# Recognition of DsrE by a helical minibinder

An aspartate stood out at the binding site on the bacterial sulfur reduction protein DsrE, its charged side chain projecting from a helix beside a patch of alanines and leucines. A three-helix minibinder of 67 residues was modelled against this surface. All structures and binding effects described here were computed, and none was measured.

Target sequence: MASCRNPRGSRWGLRPGTVAPGGGEAFKPFFVEAAVAERYLLIITHAKDDEDRANAALAFAAALAADGHEVAIFFLFEGANLARRGVAETIAGRNYAPVRDLLPLLRDAKVELMVCGACAKTYAIGAAELIEGCKIVQIPTVTALMAGRQTLTF

Starting binder sequence: QSSPEAHELYFKVGEFYLRKAEEEGDEELFRRLLRIDLKAERKGKMTEEDFREMVRLYEEAKRRRQQ

That aspartate, target Asp101, was surrounded by binder Tyr10, Glu48, Phe51 and Arg52. The binder's first helix lay across target Ala59, Ala63, Ala66 and Leu105, while its third ran along the target helix from Arg100 to Asp108. Each design applied one or more swaps to the current lead, the best binder predicted up to that point.

## 1. Val13→Gly

Computed binding went up with Val13→Gly, and this design became the current lead. The valine, in the binder's first helix, had rested against target Leu105, which glycine only grazed. The binder shifted, bringing its Leu9 onto target Ala62 and drawing its Phe51 away from target Asp101. Valine branches close to the backbone and may have fitted awkwardly where the two proteins met.

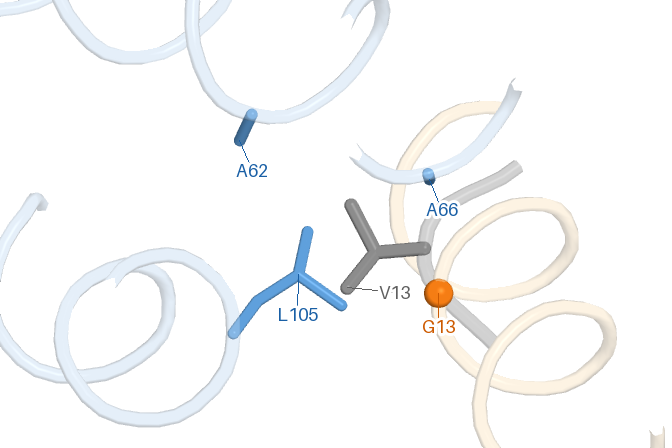
Val13→Gly near target Ala62, Ala66 and Leu105, with the old side chain in gray, the new residue in orange and the target's residues in blue. Throughout, dashed lines are the polar contacts of just the one model drawn; the text counts only contacts that most of the models share.

## 2. Tyr10→Ala

Tyr10→Ala greatly reduced predicted binding. The tyrosine had lain against target Ala97 and Asp101 and hydrogen-bonded to the aspartate. Alanine kept no lasting contact, and as the binder moved, its Glu48 lost a salt bridge to target Arg100. Tyrosine probably suited this spot because its ring covered nonpolar surface while its hydroxyl could serve a carboxylate.

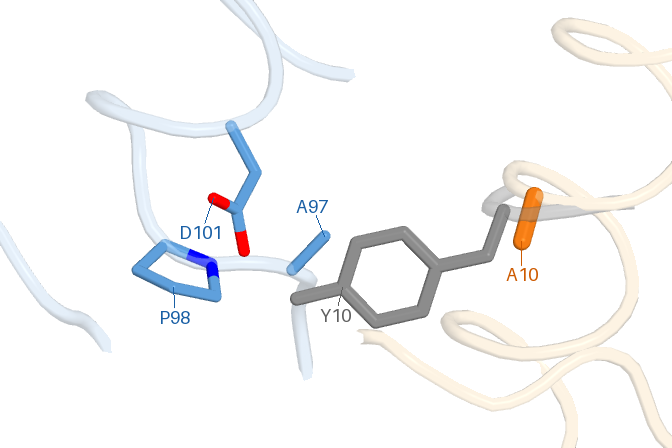
Tyr10→Ala beside target Ala97, Pro98 and Asp101.

## 3. Glu22→Met

With Glu22→Met, late in the first helix, the modelled interaction got much weaker. Glutamate had only brushed target Pro29 and Phe31, whereas methionine settled against Trp12, Pro29 and Phe30 in the target's N-terminal stretch. Meanwhile the binder lost packing against target Ala66, Ala97 and Asp108. The new hydrophobic contact at the edge may have pulled it out of a better fit at the centre.

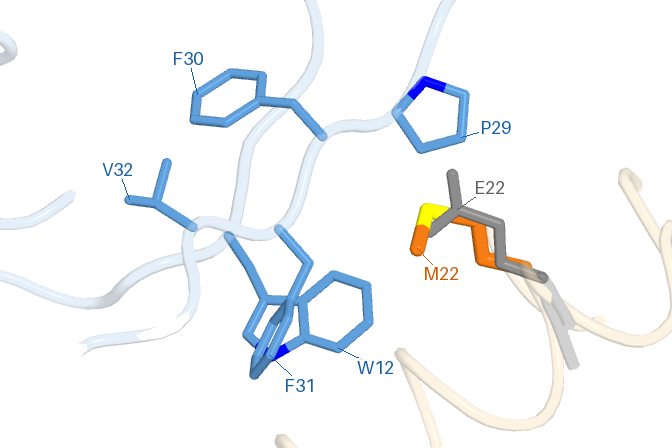
Glu22→Met with target Trp12, Pro29, Phe30 and Phe31.

## 4. Leu34→Glu

Predicted binding was improved by Leu34→Glu, which joined Gly13 in the current lead. Neither the leucine it replaced nor the new glutamate made a persistent target contact from this second-helix position, and binder Leu9 lost its packing against target Ala62. Glutamate may suit a solvent-facing position better, but the contacts did not explain the gain.

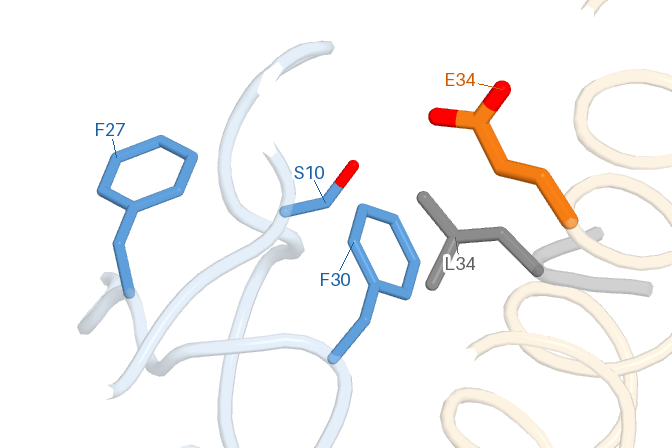
Leu34→Glu shown with target Ser10, Phe27 and Phe30.

## 5. Gly13→Leu

Gly13→Leu left predicted binding essentially unchanged, so the current lead kept its glycine. Leucine reached target Ala62 and Leu105, where glycine had hardly made contact, but binder Leu9 came away from target Leu102. Gain and loss may have cancelled. Since leucine was tolerated, bulk alone was unlikely to have been valine's drawback.

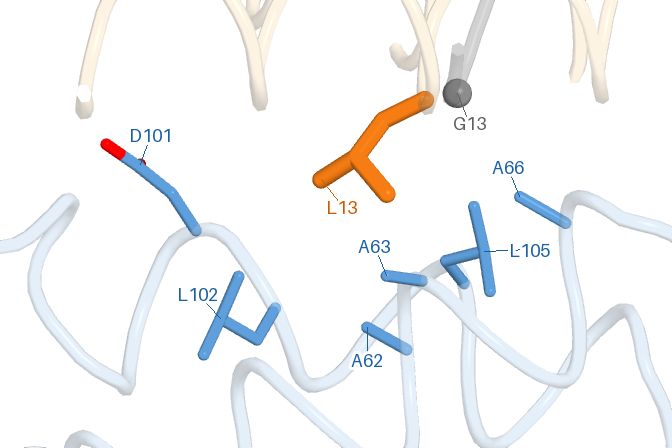
Gly13→Leu among target Ala62, Ala63, Leu102 and Leu105.

## 6. Gly13→Leu/Phe16→Trp/Phe30→Tyr/Glu48→Gln

The design carrying Gly13→Leu/Phe16→Trp/Phe30→Tyr/Glu48→Gln was expected to be a stronger binder, and all four swaps passed into the current lead. Binder Leu13 again met target Ala62 and Leu105. Binder Trp16 laid a larger ring over target Ala66, Leu105, Asp108 and Ala109, the residues phenylalanine had covered, while binder Tyr30 loosened an earlier contact with target Trp12.

In the third helix, binder Gln48 gave up glutamate's salt bridge to target Arg100 but replaced a like-charge approach to target Asp101 with a hydrogen bond. Relieved repulsion and broader aromatic cover were both plausible contributors. Neither was tested separately, however, and the leucine alone had been neutral.

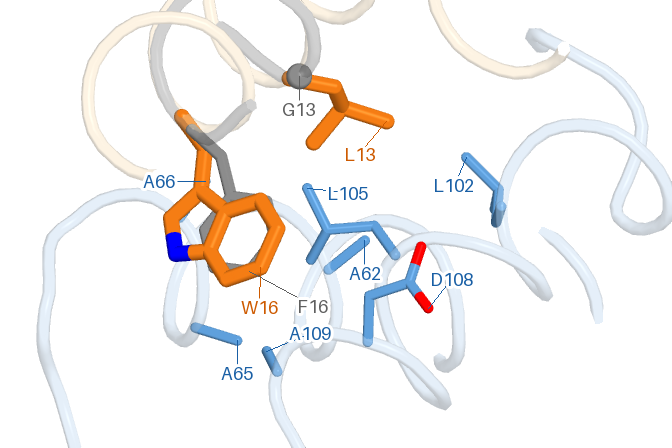
Phe16→Trp and Gly13→Leu with target Ala62, Ala66, Leu105, Asp108 and Ala109.

## 7. Leu13→Gln/Leu18→Met/Arg19→Leu/Gly25→Ala

Computed binding went down with Leu13→Gln/Leu18→Met/Arg19→Leu/Gly25→Ala. The glutamine kept target Leu105 and hydrogen-bonded to the backbone of target Asp101, but no longer reached target Ala62. Binder Leu19 traded arginine's hydrogen bond to the backbone of target Ala66 for packing against target Pro7, Arg8 and Phe30. Binder positions 18 and 25 had no stable target contact before or after. A polar group on a nonpolar patch and the loss of arginine's bond could each have cost something, but their effects could not be separated.

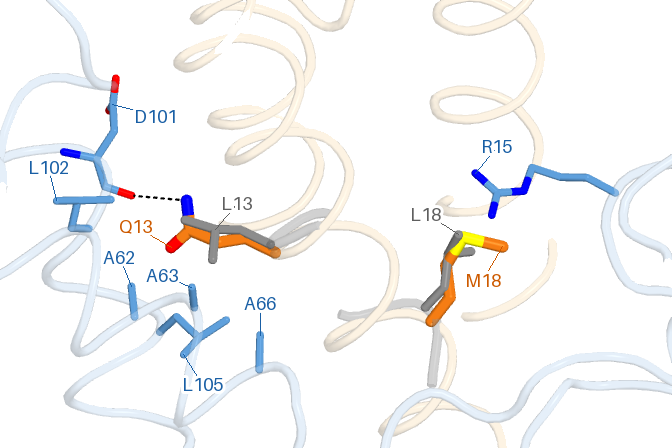
Leu13→Gln and Leu18→Met with target Arg15, Ala62, Asp101 and Leu105.

## 8. Arg19→Trp/Glu22→Leu/Arg52→Glu/Glu59→His

Arg19→Trp/Glu22→Leu/Arg52→Glu/Glu59→His weakened the modelled interaction. The tryptophan left target Ala66 for target Ser10, Trp12 and Gly13, and the leucine lay against target Phe27 and Pro29, where glutamate had merely skimmed target Arg11. The third helix lost salt bridges: binder Glu52 now faced target Asp101 with a like charge, and binder His59 hydrogen-bonded to target Asp108 instead of pairing with target Arg107. The added peripheral packing apparently did not repay the lost polar pairings, though no single swap could be blamed.

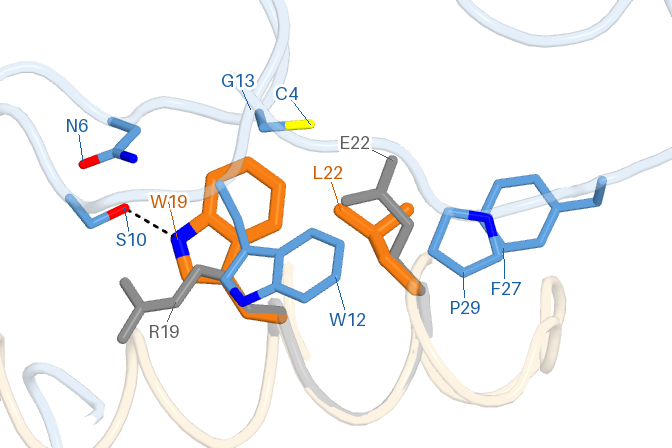
Arg19→Trp and Glu22→Leu with target Ser10, Trp12, Phe27 and Pro29, the old binder overlaid on the new pose.

## 9. Glu22→Pro

Predicted binding was sharply reduced by Glu22→Pro. In place of glutamate's glancing contact with target Arg11, proline pressed against target Trp12 and Pro29. The binder moved, and its Ser3, Tyr17 and Gln48 lost hydrogen bonds to target Asn95, Pro104 and Asp101, respectively. Proline may have distorted the helix, but methionine had also fared badly here, which suggested a shared liability of nonpolar side chains at this position.

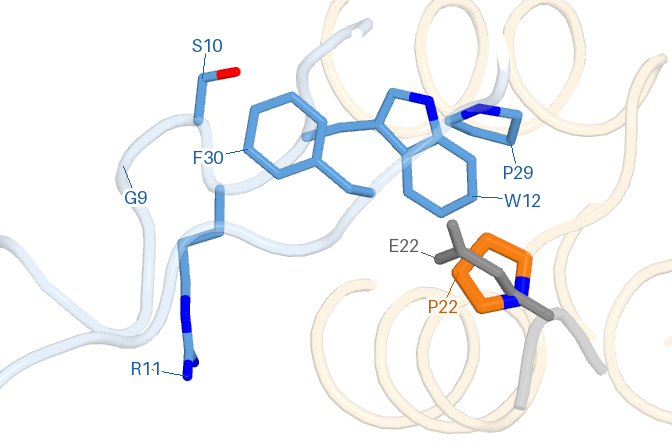
Glu22→Pro near target Arg11, Trp12, Pro29 and Phe30.

## 10. Gly25→Ala

Tried alone, Gly25→Ala gave a design expected to be a weaker binder. The glycine, in the loop after the first helix, had held no regular target contact, and alanine just grazed target Trp12. In the altered pose, binder Gln1 met target Pro98 while binder Ala6 left target Ala97. The turn may have needed glycine's backbone freedom, although the contacts gave no clear cause.

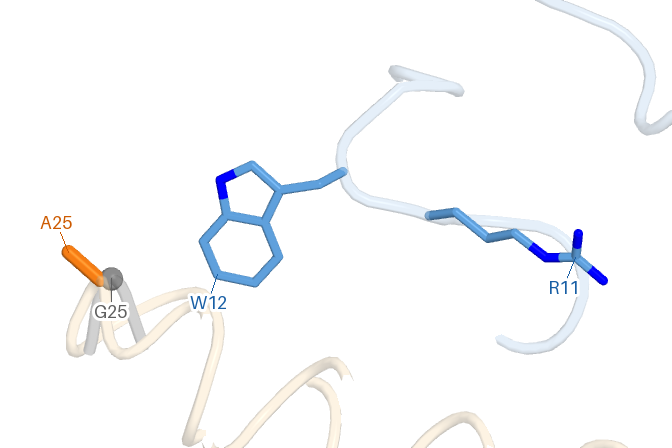
Gly25→Ala beside target Arg11 and Trp12.

## 11. Leu13→Lys

Computed binding went down steeply with Leu13→Lys. Leucine had sat against target Ala62 and Leu105, but the lysine variant could not be placed reliably, so its contacts were unknown. The likely difficulty was the cost of stripping water from a charged amine on a nonpolar surface, one that neither glycine nor leucine had to pay.

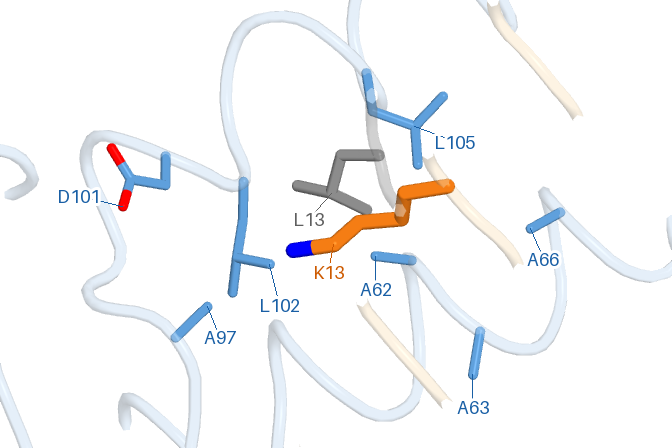
Leu13→Lys shown with target Ala62, Ala66, Leu102 and Leu105.

## 12. Leu9→Val/Lys12→Glu/Ala21→Asp/Glu27→Arg

The modelled interaction got far weaker with Leu9→Val/Lys12→Glu/Ala21→Asp/Glu27→Arg, and no trustworthy arrangement of the complex emerged. In the current lead, binder Leu9 covered target Ala59 and Ala63, and binder Lys12 lay along target Ala63 and Ala66 to form a salt bridge with target Asp67. Binder Ala21 and Glu27 had no persistent target partners. Charge reversal beside that aspartate was a reasonable suspect, as was valine's shorter reach, but neither was isolated.

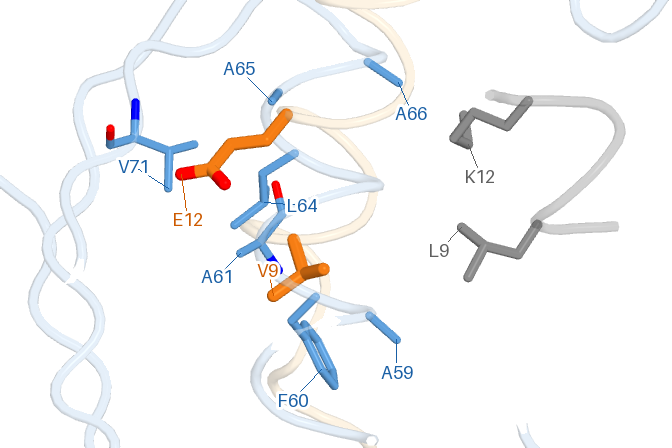
Lys12→Glu and Leu9→Val with target Ala59, Ala65 and Ala66, the variant overlaid on the earlier design's pose.

## 13. Leu9→Arg

Leu9→Arg was expected to make a much weaker binder. Arginine left target Ala59 and Ala63, where leucine had rested, and leaned on target Tyr96. The displaced binder also lost its hydrogen bond to target Asn95 and some packing against target Ala97 and Asp67. The alanine patch offered no partner for a guanidinium group, which probably unseated this end of the helix.

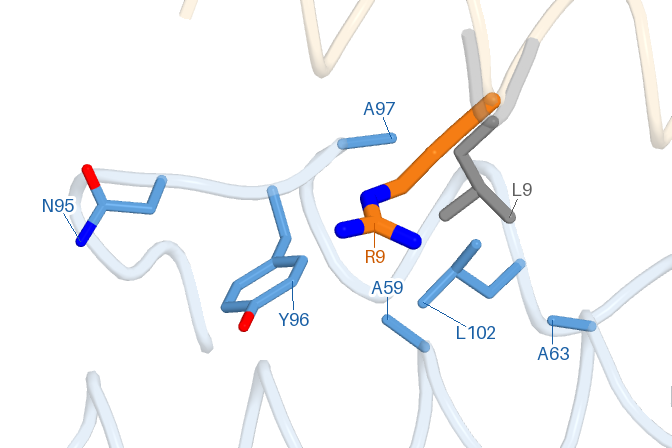
Leu9→Arg among target Ala59, Ala63, Asn95 and Tyr96.

## 14. Leu9→Phe/Glu24→Arg/Phe51→Tyr/Glu59→Lys

Predicted binding was reduced with Leu9→Phe/Glu24→Arg/Phe51→Tyr/Glu59→Lys. Binder Phe9 retained target Ala59 and Ala63 and added target Ala97 and Leu102, yet the neighbouring contacts lost in design 13 disappeared again. Binder Lys59 forfeited the salt bridge to target Arg107, binder Tyr51 stayed on target Asp101, and binder position 24 remained disengaged. Crowding by the larger ring or the broken charge pair may have outweighed the gains, which included a salt bridge from binder Arg19 to target Glu33.

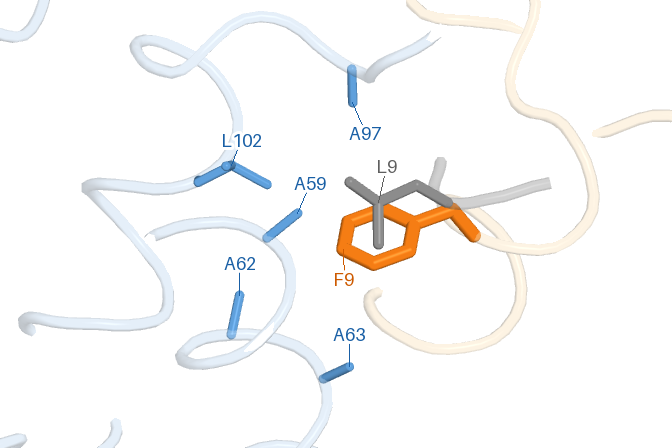
Leu9→Phe with target Ala59, Ala63, Ala97 and Leu102.

## 15. Glu41→Tyr

Computed binding held about level with Glu41→Tyr, and the swap was not kept. In the second helix, glutamate's salt bridge to target Arg15 gave way to tyrosine packing against target Lys28, while the first helix picked up contacts with target Lys28, Phe30 and Phe31. One set of peripheral contacts seemed to substitute for another.

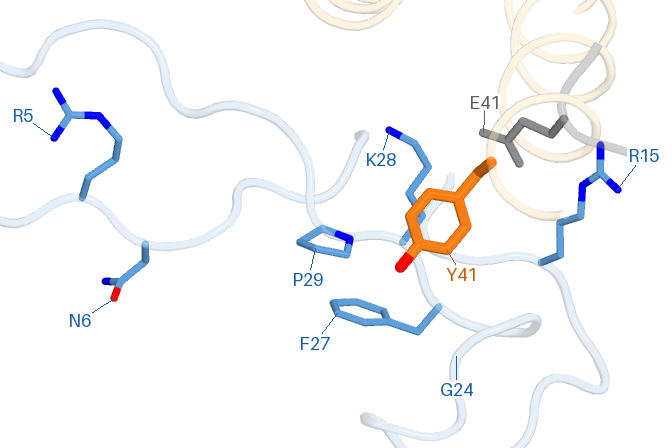
Glu41→Tyr near target Arg15, Phe27, Lys28 and Pro29.

## 16. Arg19→Glu

With Arg19→Glu, the modelled interaction got weaker. Arginine had hydrogen-bonded from the first helix to the backbone of target Ala66, whereas glutamate found no lasting partner. A carboxylate cannot donate a hydrogen bond to a backbone carbonyl, and since the other contacts held, that missing bond was the simplest explanation.

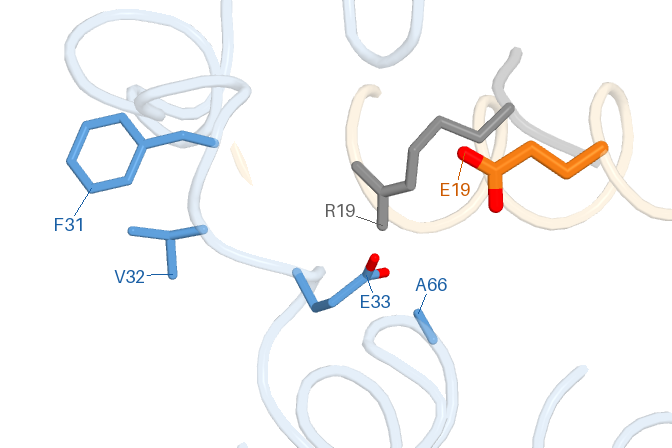
Arg19→Glu with target Phe31, Val32, Glu33 and Ala66.

## What DsrE wanted from a binder

Design 6 was the best overall, with a confidently modelled interface and predicted binding far above that of the starting binder. Its net changes were Val13→Leu/Phe16→Trp/Phe30→Tyr/Leu34→Glu/Glu48→Gln.

Final binder sequence: QSSPEAHELYFKLGEWYLRKAEEEGDEELYRRLERIDLKAERKGKMTQEDFREMVRLYEEAKRRRQQ

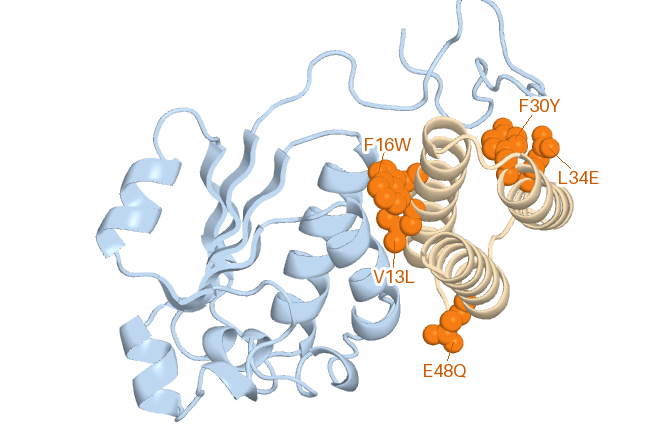
The whole final complex, with the target in pale blue, the binder in pale orange and the side chains that differ from the start as orange spheres.

The predictions favored a first helix that presented uncharged side chains to the target's alanine and leucine patch: leucine at binder position 9, leucine or glycine at 13, and an aromatic ring at 16. Polar contacts bordered this core. Single swaps supported binder Tyr10 against target Asp101 and binder Arg19 against the backbone of target Ala66. The best design also paired binder Lys12, Tyr17 and Glu59 with target Asp67, Asp108 and Arg107, respectively, and set binder Gln48 and Arg52 around target Asp101, although none of these was tested alone. Outside the main interface, the predictions preferred binder Glu22, Gly25 and Glu34.

They disfavored positive charge at binder positions 9 and 13, removal of the Tyr10 ring, an acid at 19 and nonpolar residues at 22. Extra packing against the target's N-terminal stretch brought no predicted gain and often came with losses at the central site.